Side-chain swaps in a minibinder against a bacterial phosphatase domain protein

The target was a bacterial tyrosine specific protein phosphatases domain-containing protein.

Target sequence: MSVGPIRNSYWVVEGMLAAGEYPGALSPEEARIRLQQFLDAGIRVFLDLTEDGELLPYAGFLDEKAEHLGIDVEWRRLSIPDVSVPTVPQMRQILCAVRDAMAAGKPVYVHCWGGVGRTGTVVGCHLVETGLSGPASLHRLAELWQSVEKRRRKPHTPETREQKQFVLDWCPCLDDNG

Starting minibinder sequence: QKISVDNPELFDRKVEEAAAVVLEMFRSGRGPDAYEELVRLYPRESFESSDDRLQLFQDVFSLARERYRQ

Every structure and binding effect described here was computed, and none was measured.

The first mutant carried Phe61→Lys in the binder's third helix, where the ring had only grazed the target's Trp113. The swap was expected to hurt, so the starting design remained the incumbent. No reliable pose emerged to show why.

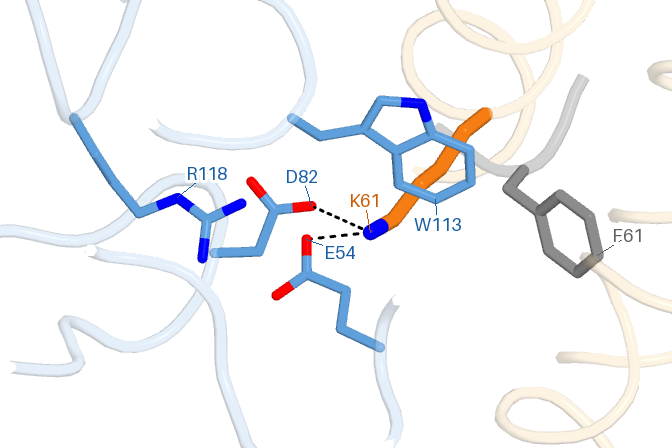
Phe61→Lys, with the old side chain in gray, the new one in orange, and target residues Glu54, Asp82, Trp113 and Arg118 in blue. Dashes in these pictures mark polar contacts in a single prediction; the description keeps to bonds found in a majority of the models.

Next came Tyr35→Phe with Gln55→Glu. Tyr35, in the second helix, had rested on target Leu26 and Leu56, while Gln55, in the third, hydrogen-bonded to target Lys150 and lay against Arg153. Superior by the score, this mutant became the incumbent. Phe35 met target Glu54, Leu55, Leu56 and Trp113, Glu55 formed a salt bridge with Arg153, and binder Arg69 gained a hydrogen bond to the backbone of target Asp82. Shedding a hydroxyl may have suited the largely nonpolar patch, but neither swap could be credited alone.

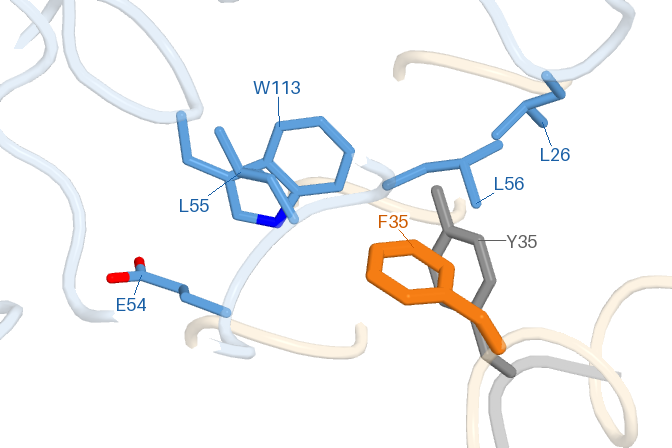
Tyr35→Phe among target Leu26, Glu54, Leu55, Leu56 and Trp113.

Asp6→Glu and Arg65→Glu altered two salt-bridging residues: Asp6, in a loop, had paired with target Arg152, and Arg65, in the third helix, with target Glu54. The mutant was inferior by the score and was dropped. Glu6 kept its bridge but sat near target Glu149, Glu65 lay against target Asp82, and binder Phe35 lost target Trp113. Repulsion between acids was plausible at either site.

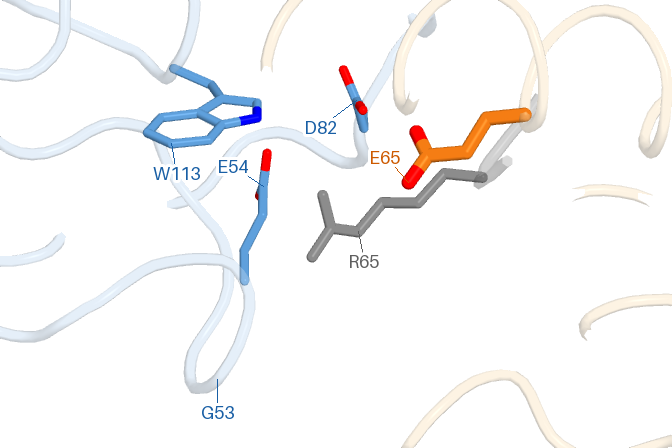
Arg65→Glu beside target Gly53, Glu54, Asp82 and Trp113.

Another mutant combined Glu55→Lys, at the salt bridge to target Arg153, with Phe61→Gln, at the edge of target Trp113. It was expected to hurt badly, and the incumbent stayed. The binder could not be placed with confidence, though a lysine facing the target's positive Lys150 and Arg153 was a reasonable suspect.

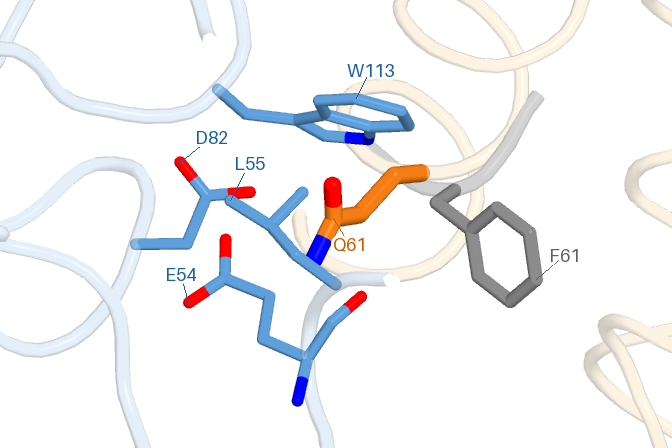
Phe61→Gln, laid onto the incumbent's pose, with target Glu54, Leu55, Asp82 and Trp113.

Phe35→His was tried with Ser62→Ala. Phe35 had covered target residues 54 to 56 and Trp113, whereas Ser62 only brushed target Asp82 and Val83. The score was about level, leaving the incumbent in place. His35 retained just Leu56, and Ala62 made no lasting contact. The contacts did not explain why these losses cost so little.

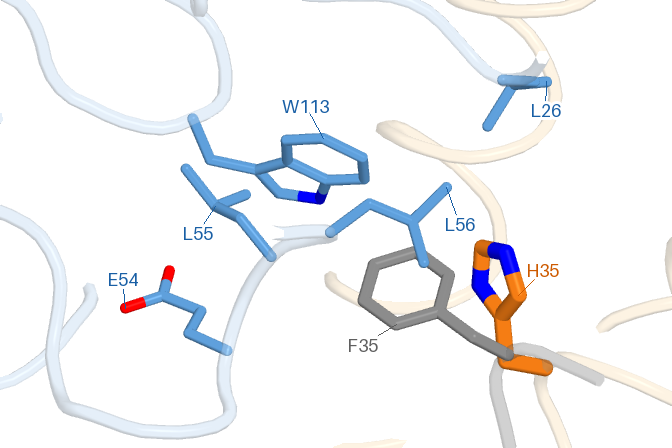
Phe35→His near target Leu26, Glu54, Leu55, Leu56 and Trp113.

Glu55→Arg and Arg65→Tyr replaced the salt-bridge partners of target Arg153 and Glu54, respectively. By the score the pair was far inferior, and it was set aside. There was no trustworthy pose, but giving up two complementary charges and bringing an arginine to a basic patch may have been responsible.

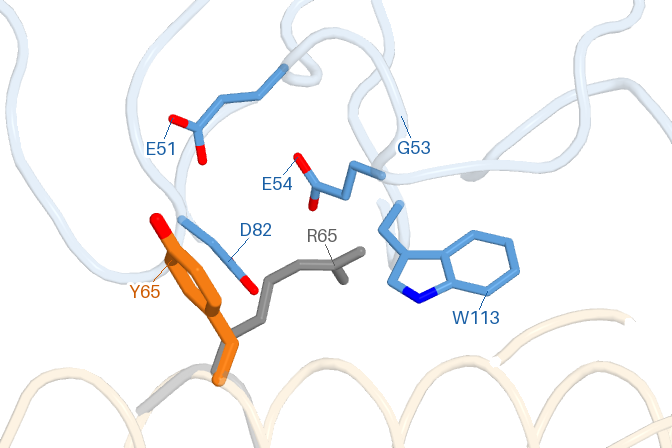
Arg65→Tyr, overlaid on the incumbent's pose, with target Glu51, Glu54, Asp82 and Trp113.

Phe35→Tyr restored the hydroxyl on the ring lying against target Leu55, Leu56 and Trp113, while Arg65→Ala trimmed the side chain holding target Glu54. Together they were expected to hurt, and neither was kept. Tyr35 touched target Leu26, Leu56 and Trp113, Ala65 scarcely reached target Asp82, and binder Arg69 lost its bond to that residue's backbone. The missing salt bridge probably contributed, although the tyrosine could have too.

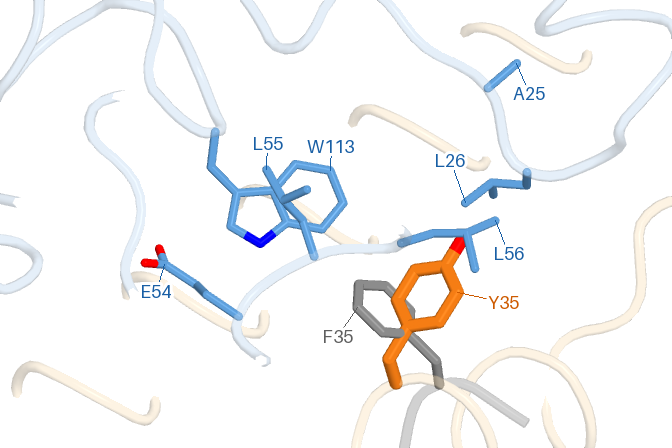
Phe35→Tyr with target Leu26, Leu55, Leu56 and Trp113.

The following mutant joined Glu55→Gln to Glu66→Leu. Glu55 had bridged to target Arg153, and Glu66, further along the third helix, had no consistent partner. This design was superior by the score and took over as incumbent. Gln55 hydrogen-bonded to target Glu21, Lys150 and Arg153, while Leu66 stayed without a partner. Binder Asp12 lost its bridge to Arg153, and binder Phe35 its contact with target Trp113. An amide both donates and accepts hydrogen bonds, which may suit a site of mixed charge. Yet the opposite swap had also been part of a favorable pair, so glutamine's own contribution remained uncertain.

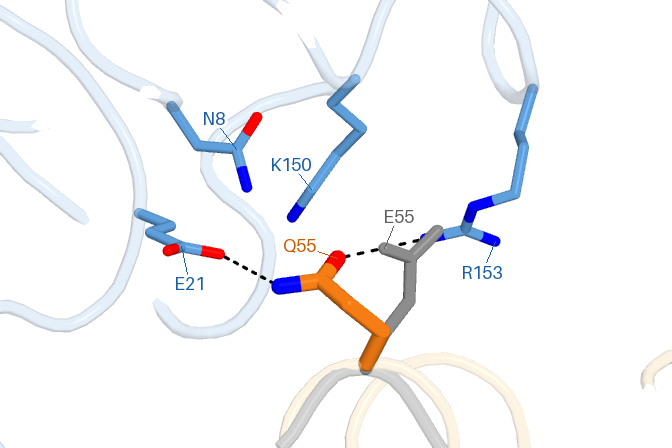
Glu55→Gln among target Asn8, Glu21, Lys150 and Arg153.

Arg65→Glu was then made alone, at a point when the arginine bridged to both target Glu54 and Asp82. It was expected to hurt severely and was not carried forward. Glu65 pressed against target Asp82 and Val83, and a new hydrogen bond from binder Ser62 to target Glu159 did not make up the difference. Trading two attractions for a repulsion was the likely cause.

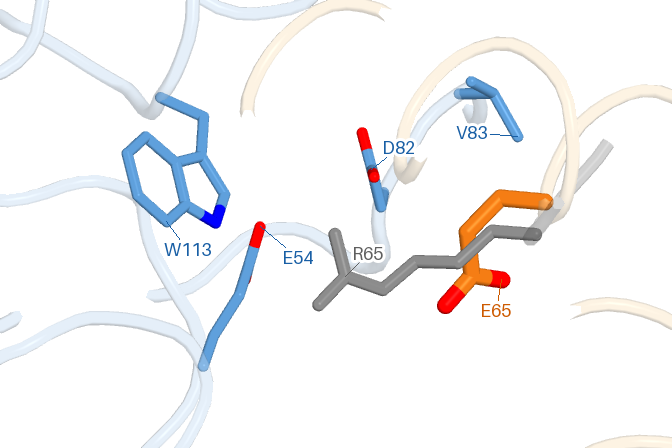
Arg65→Glu with target Glu54, Asp82, Val83 and Trp113.

Val5→Gln changed a loop residue that leaned on target Arg153. The score hardly moved, and the incumbent held. Gln5 kept the contact and added a hydrogen bond, while binder Arg69 gained a salt bridge to target Glu51. Such polar contacts may earn little where water competes for the same groups.

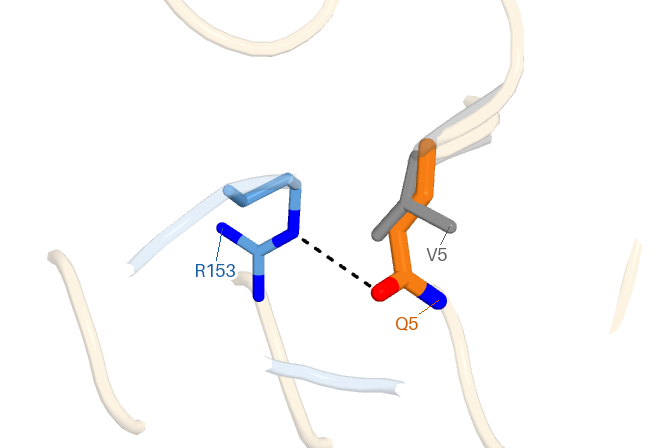
Val5→Gln next to target Arg153.

Ser50→Arg and Gln58→Asp both fell in the third helix. Ser50 had hydrogen-bonded to target Glu30, and Gln58 to target Glu21, Lys150 and the backbone of Trp113. The mutant was far inferior by the score and was discarded. No dependable pose was found. A shorter, acidic side chain might have broken the Gln58 network and repelled Glu21, but the bulky arginine could also have interfered.

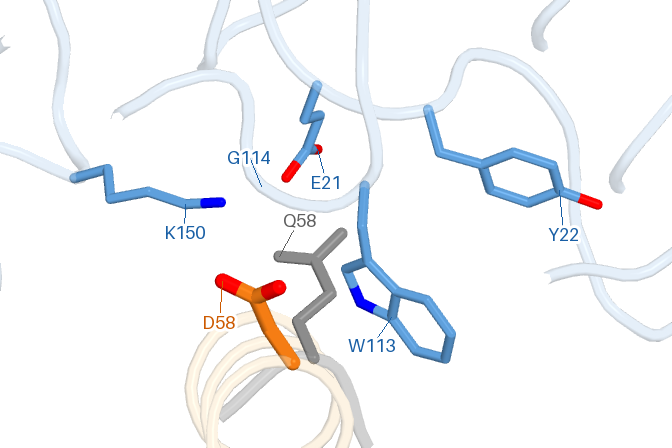
Gln58→Asp among target Glu21, Tyr22, Trp113, Gly114 and Lys150.

Phe35→Tyr was next paired with Arg65→Glu. In this incumbent, Phe35 lay on target Leu26 and Leu56, and Arg65 bridged to target Glu54 and Asp82. The combination was expected to hurt greatly, so the incumbent stood. Its pose was uncertain, but the charge reversal had been very costly alone and could have accounted for the result.

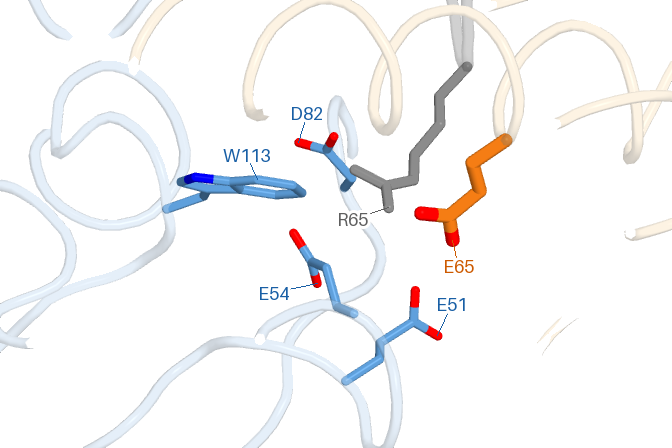
Arg65→Glu near target Glu51, Glu54, Asp82 and Trp113.

Val5→Asp came with Asp59→Glu. Val5 had touched target Arg153, while Asp59, in the third helix, formed salt bridges with both Arg153 and Lys154. Far inferior by the score, this mutant was also left behind. Asp5 still touched Arg153, and Glu59 kept that bridge but merely rested against Lys154. Binder Asp12 regained its bridge to Arg153, while binder Gln55 lost its hydrogen bonds to target Glu21 and Arg153. Either the extra charge or the longer side chain may have disturbed this polar network.

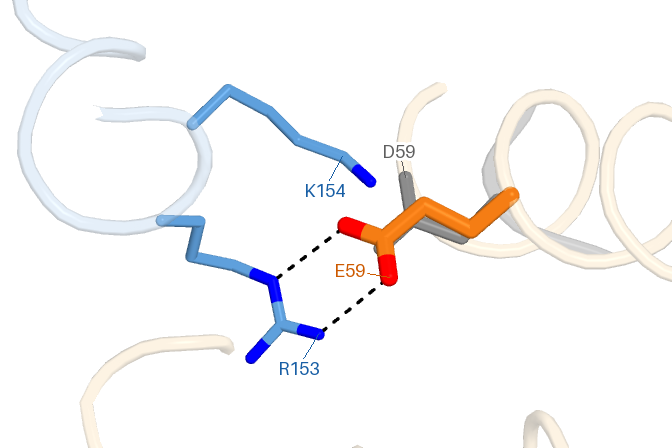
Asp59→Glu beside target Arg153 and Lys154.

Phe57→Tyr and Arg69→Met were tested together in the third helix. Phe57 had sat on target Leu26, and Arg69 had touched target Val83 and hydrogen-bonded to Ser84. The swaps were expected to hurt considerably and were not retained. Tyr57 still met Leu26, but Met69 kept only Val83. Binder Leu54 also lost target Leu26 and Trp113, and binder Arg65 no longer nestled against target Glu54, suggesting a wider loosening that could not be assigned to one swap.

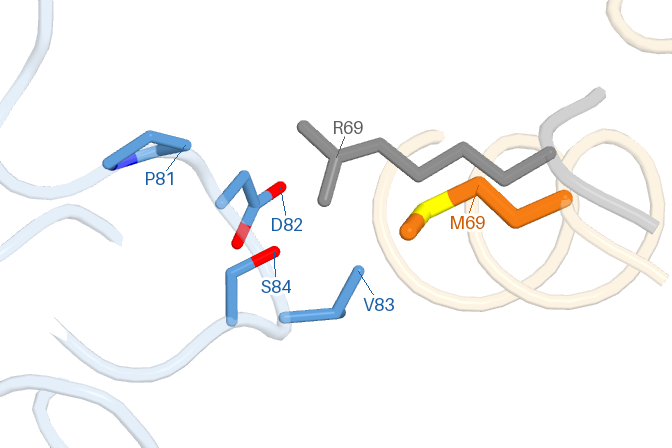
Arg69→Met with target Pro81, Asp82, Val83 and Ser84.

Val39→Phe enlarged a second-helix residue that had made no regular contact with the target. It was expected to help greatly, and the mutant became the incumbent. Phe39 reached target Leu26 and Leu56, while binder Phe35 exchanged Leu26 for target Leu55 and Trp113. Binder Arg69 gained a bridge to target Glu51, and binder Leu54 lost touch with Trp113. The larger ring probably covered nonpolar surface that valine was too short to reach.

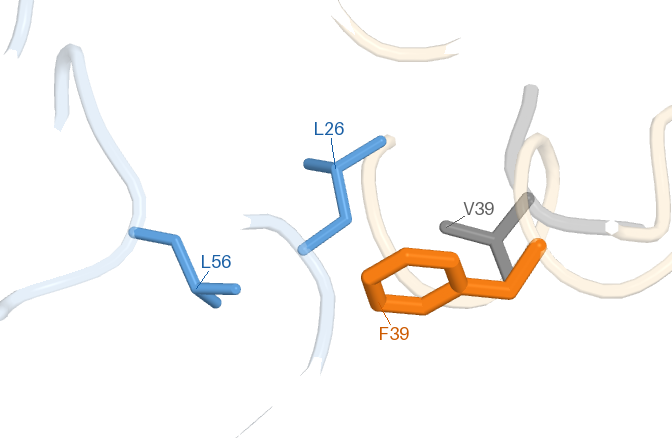
Val39→Phe beside target Leu26 and Leu56.

That mutant was the best design overall, far superior to the start by the score and with a confidently predicted interface. It carried Tyr35→Phe, Val39→Phe and Glu66→Leu, position 55 having returned to glutamine.

Final sequence: QKISVDNPELFDRKVEEAAAVVLEMFRSGRGPDAFEELFRLYPRESFESSDDRLQLFQDVFSLARLRYRQ

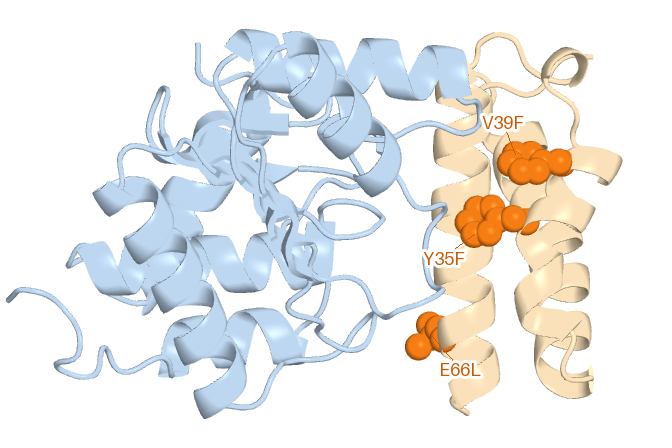
The final complex, with the target in pale blue, the binder in pale orange, and side chains that differ from the start as orange spheres.

The predictions favored a binder that covered the target's nonpolar loop residues, Tyr22, Leu26, Leu55, Leu56 and Trp113, with large hydrophobic side chains. Binder Phe35, Phe39, Leu54, Phe57 and Phe61 supplied these, with the clearest evidence for Phe39. Around them, the favored design matched the target's polar groups: arginines at 65 and 69 faced its acidic Glu51, Glu54 and Asp82, an aspartate at 59 paired with its Arg153 and Lys154, and glutamines at 55 and 58 linked its Glu21 and Lys150.

The computed results argued most directly against an acid at binder position 65 and a lysine at 61. With less certainty, because the swaps came in pairs, they also disfavored a positive charge at 55, aspartate at 58, the longer glutamate at 59, and giving up the arginine at 69.